# Shaping an antibody Fv against glucosamine 6-phosphate N-acetyltransferase

The starting design was an antibody Fv modelled against an arthropod glucosamine 6-phosphate N-acetyltransferase. It sat mainly along one target helix, with VL covering target L96, I99 and L103, and VH gathered around target E106, Q107 and I108.

Target sequence: MTFSINDYHKGYLNLLSQLTKVGDVSEEKFKETFEEMKSCKNRYFVTVIEDLSTNQVIATATLAVEKKFIHSAGLRGRLEDVVVNNDYRGKQLGKLVVIAIRLLAEQIGCYKITLDCKDKMVKFYKQFGFACETGNNNMMTIRFHE

Starting design: VH: EVQLQESGPSLVKPSQTLSLTCSVTGDTNTFGARSWIRKFPGNKLEYMGYINGRGQTYYHPSLKSRISITRDTSKNQYYLQLNSVTTEDTATYYCASGFGTVWGAGTTVTVSS VL: DIVLTQSPATLSVTPGDSVSLSCRASQSVLLLLHWYQQKSHESPRLLIKYAILRDSGIPSRFSGSGSGTDFTLSINSVETEDFGMYFCQQLVQKPNTFGGGTKLEIK

A model of the two together, with the target as the first chain:
């Protein structure tokens, strides 16, 4: 389940496009971005599920880790970019990537994991122990470019 | 590929402290957890606890008063200390990566007077 | 604590038979259940992770199924090298717990 440079050729960007806009990302831009993420020691953990019969990535999730001074110089995790290939729905792959990230965050020593999601996904994430923190669950956004 | 090997005494007397070392090779990554798990006579497995990538520990509630898991990341070694042992602590002790991803060879410890 | 009950305790088969090993949890463990094999004089080996995913290098005759409380490890066409102990482990709630094991033996 380890993300690699070769996942570019296994449809990783096409999979992400099922979540949101990816735009044009050349192989060279992909490689540059991959190396920049990897150079940030213990910051980005990308999990992938590959269908070995097609050599395609069919599910992914990312744990982004923030170093903090609060919580005894603690680590805060964010669950990002959860997507399952539309053709592979009903195989519990979304559950698999989320629980893998939950276990990874515990191993790393994050004091919490947070995420943002659409209202329709709240029940999905609650089954893994996520909760909406009443009075402290507002997502606020400024967009500089669209 | 990660490899783990346990070392320590094979015989410990009741009321003494059991001390084991886990030596890890093939993976210098220290962000993951390492676990201690034991198998009693009769094939019962007990998850004893872990130390995570930040050095935080988790211990099984029944062992919490007498167990200590520590590490030396410069040597890639992990340590189990179990105080005040009894014959009921006779078991094969394993260290493992993560929560059981890869297991060491195991070391059998007999607690006997 | 979550109790994992494995059945049967012993399963005697002839090489070539197909078998199913059961692991039942006292409460839901979602998909956070792993299966291990331990042959005589060896350490445990991870076979199936997250209830359904084979670990790297595990032969395709092994498969896992189930979710929630009822899980099955299936071995299609048992080979002589498959005899030994099989354990399930839940990872959803601390303390992490193991099942009592199933012994797969010849005959």
């Amino acid at each position: 389940m380890t993300f690699s440079i070769n996942d570019y050729h296994k449809g990783y960007l096409n999979l992400l496009s099922q979540l949101t806009k990816v735009g044009d990302v050349s192989e060279e831009k992909f490689k540059e971005t991959f190396e920049e993420m990897k150079s940030c020691k213990n910051r980005y953990f990308v999990t992938v599920i590959e269908d070995l019969s097609t050599n395609q990535v069919i599910a992914t999730a990312t744990l982004a880790v923030e170093k903090k001074f609060i919580h005894s110089a603690g680590l805060r995790g964010r669950l990002e970019d959860v997507v399952v290939n539309n053709d592979y729905r009903g195989k519990q792959l979304g559950k698999l990537v989320v629980i893998a990230i939950r276990l990874l965050a515990e191993q790393i020593g994050c004091y919490k994991i947070t995420l943002d999601c659409k209202d329709k996904m709240v029940k999905f994430y609650k089954q893994f122990g996520f909760a909406c923190e009443t009075g402290n669950n507002n997502m606020m956004t400024i967009r500089f470019h669209e | 590929e990660v490899q783990l090997q346990e070392s320590g005494p094979s015989l410990v007397k009741p009321s003494q402290t059991l001390s084991l070392t886990c030596s890890v090779t093939g993976d210098t990554n220290t962000f993951g957890a390492r676990s201690w798990i034991r198998k009693f006579p009769g094939n019962k497995l007990e998850y004893m606890g872990y130390i995570n990538g930040r050095g935080q520990t988790y211990y099984h509630p029944s062992l919490k008063s007498r167990i200590s898991i520590t590490r030396d990341t410069s040597k890639n070694q992990y340590y189990l200390q179990l105080n005040s042992v009894t014959t009921e602590d006779t078991a094969t002790y394993y260290c493992a990566s993560g929560f059981g991803t890869v297991w060491g060879a195991g070391t059998t410890v007999t607690v006997s007077s | 604590d979550i109790v994992l009950t494995q059945s049967p305790a012993t399963l005697s088969v002839t090489p070539g038979d197909s078998v199913s090993l059961s692991c039942r949890a006292s409460q839901s463990v979602l998909l956070l259940l792993h299966w291990y094999q331990q042959k005589s004089h060896e350490s445990p080996r991870l076979l199936i992770k997250y209830a359904i995913l084979r670990d790297s290098g595990i032969p395709s005759r092994f498969s896992g199924s189930g979710s929630g409380t009822d899980f099955t490890l299936s071995i299609n066409s048992v080979e002589t090298e498959d005899f030994g102990m099989y354990f399930c482990q839940q990872l959803v709630q601390k303390p992490n717990t193991f099942g009592g094991g199933t012994k797969l033996e010849i005959k």

All structures and binding outcomes here were computed rather than measured. Numbering runs sequentially along each chain, and binder residues are labelled VH or VL.

## Round 1: VL L31Q

VL L31, in CDR-L1, lay against target Q92, K95 and L96. The takeaway for L31Q was that predicted binding held steady, and the change was not kept.

Glutamine retained only the contact with target L96, suggesting that leucine's wider coverage contributed little.

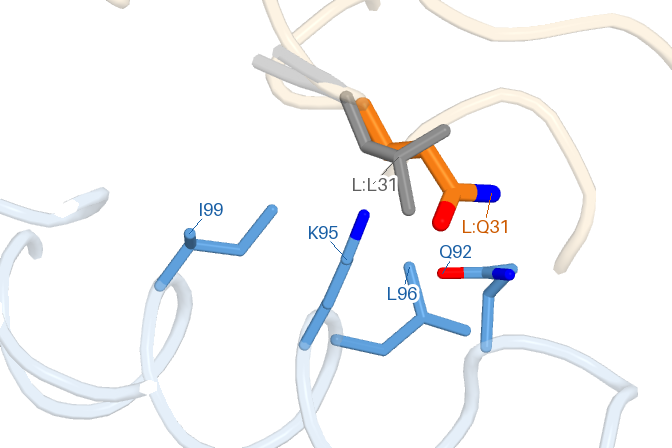
VL L31Q beside target Q92, K95, L96 and I99, with the old side chain gray, the new one orange and target residues blue. Only one of the repeated predictions is pictured each time, with dashes for its possible hydrogen bonds; the text goes by what most predictions agree on, which may be fewer bonds.

## Round 2: VH G32H and VL L31F/L91I

VH G32 grazed target Q107, VL L31 covered target Q92, K95 and L96, and VL L91 rested on target L103. This variant was predicted to engage the target less strongly than the best design so far, and was dropped.

The new residues kept the same partners, but VH F99 lost target E106, and VL Y50 lost target I99 and L103. The altered shapes may have disturbed neighboring packing, though no single change could be blamed.

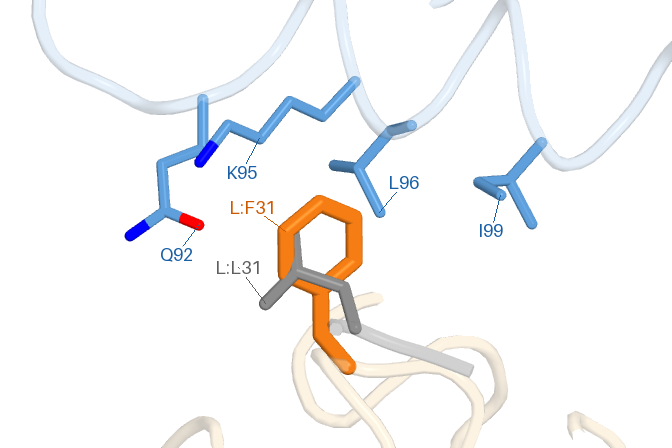
VL L31F with target Q92, K95, L96 and I99.

## Round 3: VH F31I

VH F31, in CDR-H1, nestled against target F45 and I108. The computed verdict on F31I was neutral for binding, so phenylalanine stayed.

Isoleucine held target F45 and exchanged I108 for N42. This hydrophobic patch apparently did not require an aromatic partner.

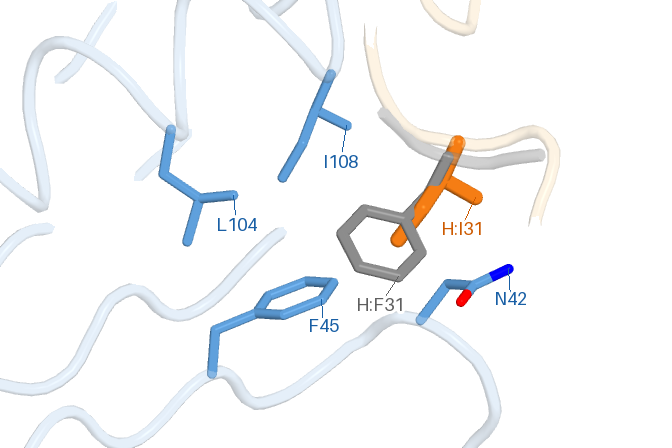
VH F31I with target N42, F45, L104 and I108.

## Round 4: VH G100H

VH G100, in CDR-H3, had no stable contact with the target. Predicted affinity was compromised by G100H, and the change was discarded.

Histidine made no stable contact either, yet hydrogen bonds from VH A33, Y50 and R54 to target Q107, E106 and S72, respectively, disappeared. Glycine may have allowed a loop shape that a bulky side chain could not accommodate.

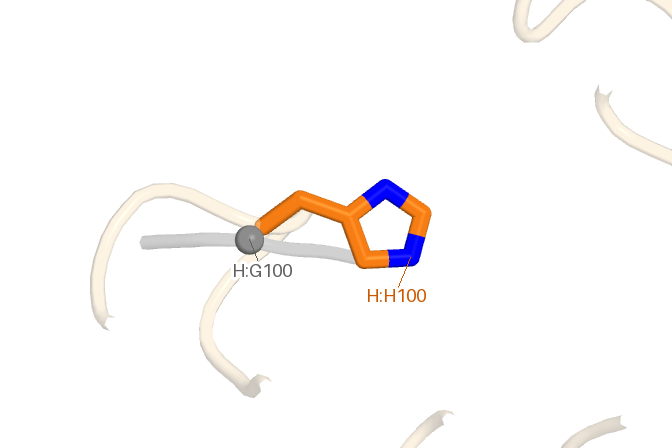
VH G100H, with no target residue close enough to be drawn.

## Round 5: VL L30N

VL L30 brushed target Q127 and F128. In the model, L30N was no advance or setback against the best design so far, and was left behind.

Asparagine just reached target Q127. Such a marginal contact probably offered little to lose.

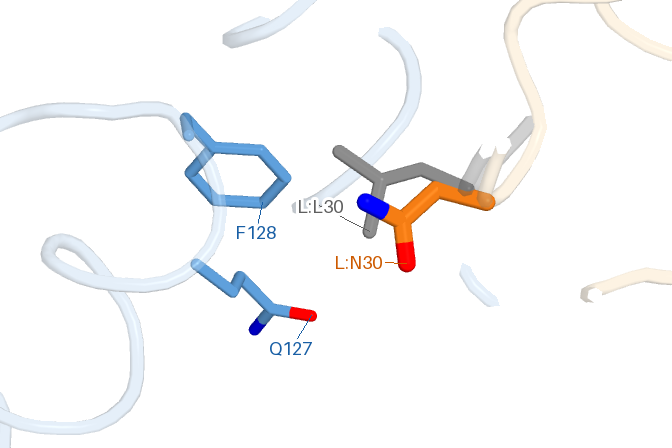
VL L30N with target Q127 and F128.

## Round 6: VL V92Q

VL V92, in CDR-L3, hydrogen-bonded to target R102 through its backbone. V92Q was predicted to make the Fv bind better, and was carried forward.

Glutamine bonded to target R102 through its side chain, and VH N52 gained a hydrogen bond to the backbone of target E106. An amide can accept a hydrogen bond from arginine, as valine's side chain cannot, which plausibly explained the gain.

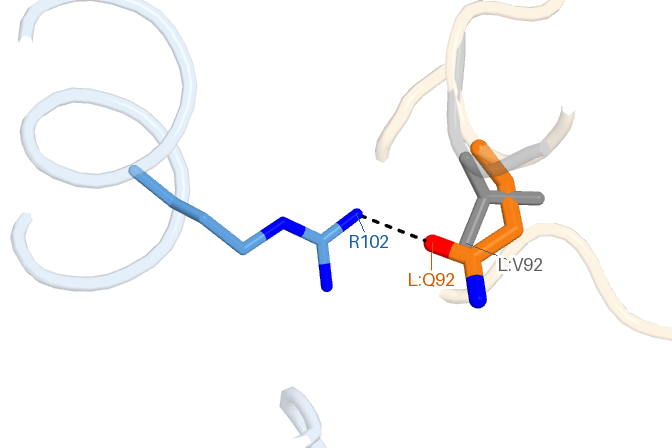
VL V92Q with target R102.

## Round 7: VH F99N

VH F99, in CDR-H3, pressed against target L103, E106 and Q107. With F99N, predicted binding deteriorated sharply, and phenylalanine was retained.

Asparagine only skimmed target L103 and Q107. VH A33 lost its hydrogen bond to target Q107, while VH Y50 and N52 lost contacts with target E106. The large nonpolar ring probably both covered the helix and supported the surrounding polar contacts.

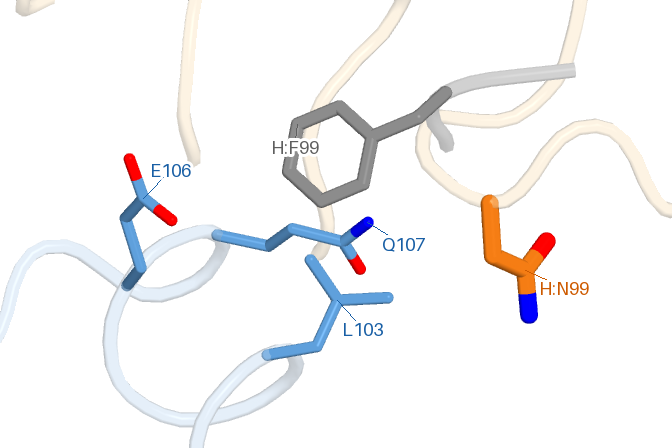
VH F99N with target L103, E106 and Q107.

## Round 8: VH F31V/G32Y and VL N96Y

VH F31 contacted target F45 and I108, VH G32 grazed target Q107, and VL N96 had no consistent target partner. The variant was predicted to engage the target more strongly than the best design so far, and replaced it.

VH V31 touched target N42, F45 and I108, VH Y32 reached target L104, and VL Y96 hydrogen-bonded to target E106. The tyrosines may have filled unused space with packing and polar contacts, but the changes were not tested separately.

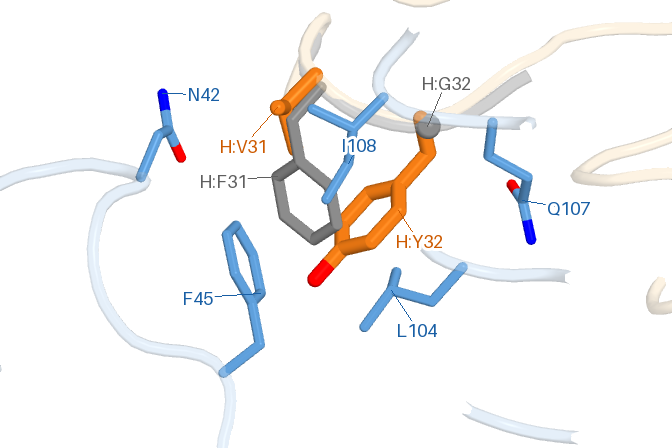
VH F31V/G32Y with target N42, F45, L104, Q107 and I108.

## Round 9: VL L32A

VL L32, in CDR-L1, leaned on target I99 and L103. The computed verdict on L32A was stabilizing for binding, and the change was adopted.

Alanine made only light contact with target I99 and R102, and VL Y50 lost target L103. A backbone hydrogen bond to target R102 appeared at VL L91 as one vanished at VL Q92. Removing bulk may have eased crowding, but the contacts alone did not explain the gain.

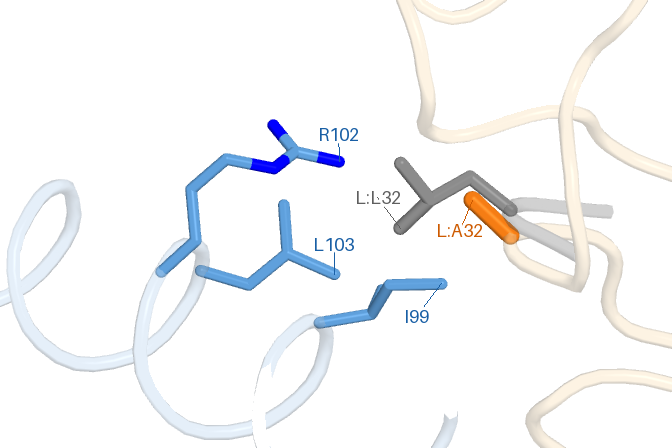
VL L32A with target I99, R102 and L103.

## Round 10: VH Y50H/G53Y and VL L53M

VH Y50 contacted and hydrogen-bonded to target E106, VH G53 shared a backbone hydrogen bond with target Q107, and VL L53 touched target M1 and L96. Predicted affinity was essentially unaltered, so these changes were set aside.

VH Y53 kept the backbone bond and added target N42 and I108, while VL M53 added target I49. However, VH H50 lost target E106, and VH Y32 lost target F45 and L104. Gains and losses may have cancelled.

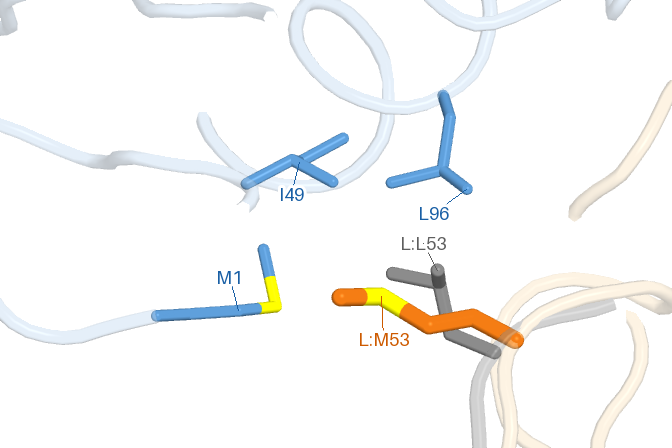
VL L53M with target M1, I49 and L96.

## Round 11: VL L31G

VL L31 still lay against target Q92, K95 and L96. L31G was computed to be on a par with the best design so far, and was not adopted.

Glycine gave up those contacts and merely brushed target I99, against which VL A32 now packed. As with glutamine earlier, the leucine appeared dispensable.

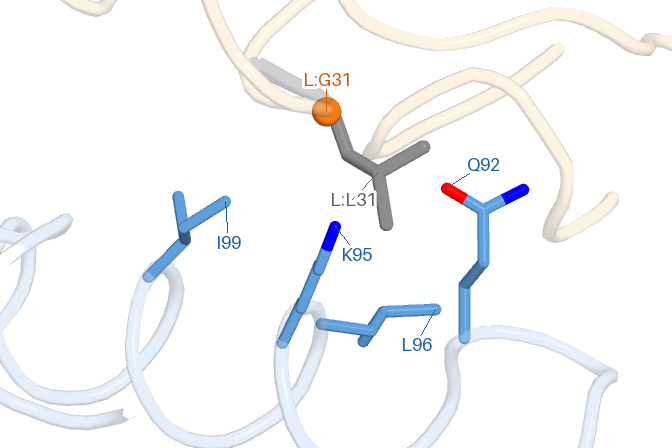
VL L31G with target Q92, K95, L96 and I99.

## Round 12: VH R54G

VH R54, in CDR-H2, hydrogen-bonded to the backbone of target S72 and A73 and lay along target G74, L75 and G109. R54G was predicted to make the Fv bind no differently, and arginine stayed.

Glycine formed a backbone hydrogen bond with target I108, and VH N52 bonded to the backbone of target E106. These bonds may have offset the lost side chain.

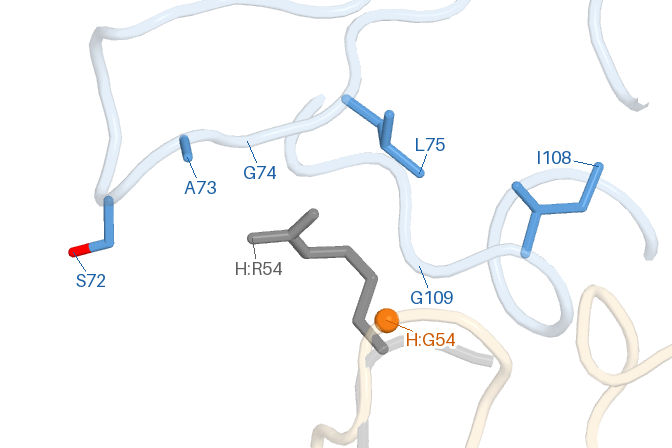
VH R54G with target S72, A73, G74, L75, I108 and G109.

## Round 13: VH Y50R

VH Y50, in CDR-H2, rested on target E106 and hydrogen-bonded to it. Predicted binding held steady with Y50R, which was not carried forward.

Arginine kept the packing and formed a salt bridge. With VL K94 already pairing with target E106, another positive charge perhaps added little.

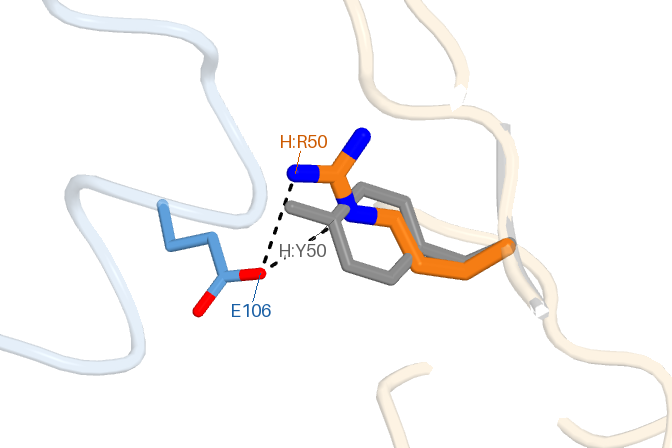
VH Y50R with target E106.

## Round 14: VH R54A

VH R54 still reached target S72 to L75, along with G109. The R54A variant was predicted to engage the target about as strongly as the best design so far, which stood.

Alanine touched target G109, and the same backbone bonds appeared as with glycine. Both results suggested that arginine's long reach was replaceable.

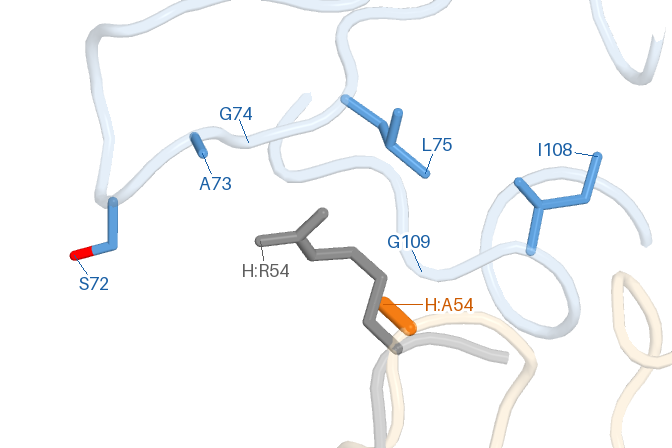
VH R54A with target S72, A73, G74, L75, I108 and G109.

## The final design

The best design overall came from round 9 and carried VH F31V/G32Y and VL L32A/V92Q/N96Y. It was predicted to bind far better than the start, with a confidently modelled interface.

Final design: VH: EVQLQESGPSLVKPSQTLSLTCSVTGDTNTVYARSWIRKFPGNKLEYMGYINGRGQTYYHPSLKSRISITRDTSKNQYYLQLNSVTTEDTATYYCASGFGTVWGAGTTVTVSS VL: DIVLTQSPATLSVTPGDSVSLSCRASQSVLLALHWYQQKSHESPRLLIKYAILRDSGIPSRFSGSGSGTDFTLSINSVETEDFGMYFCQQLQQKPYTFGGGTKLEIK

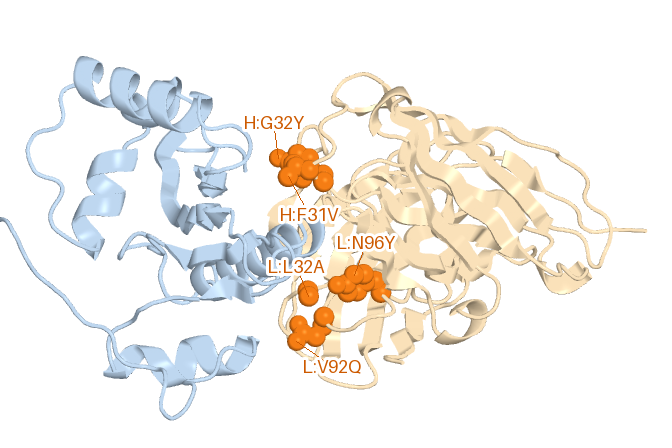
The whole final complex, with the target pale blue, the binder pale orange and side chains that differ from the start as orange spheres.

## What this target wants from a binder

The predictions favored an interface centered on the target helix from L96 to I108. They supported a large hydrophobic residue at VH 99 over target L103, E106 and Q107, glutamine at VL 92 for target R102, and a small side chain at VL 32. Valine at VH 31 with tyrosines at VH 32 and VL 96 was favored as a set, covering target F45, L104 and I108 and bonding to E106.

The final model also placed VL Y50 over target L96, I99 and A100, paired VL K94 with target E106, and held target Q107 through the backbone of VH A33 and G53. Tyrosine or arginine suited VH 50, while VL 30, VL 31 and VH 54 tolerated smaller or more polar residues.

The predictions argued against a small polar residue at VH 99, bulk such as histidine at VH 100, and the combination of VH G32H with VL L31F/L91I.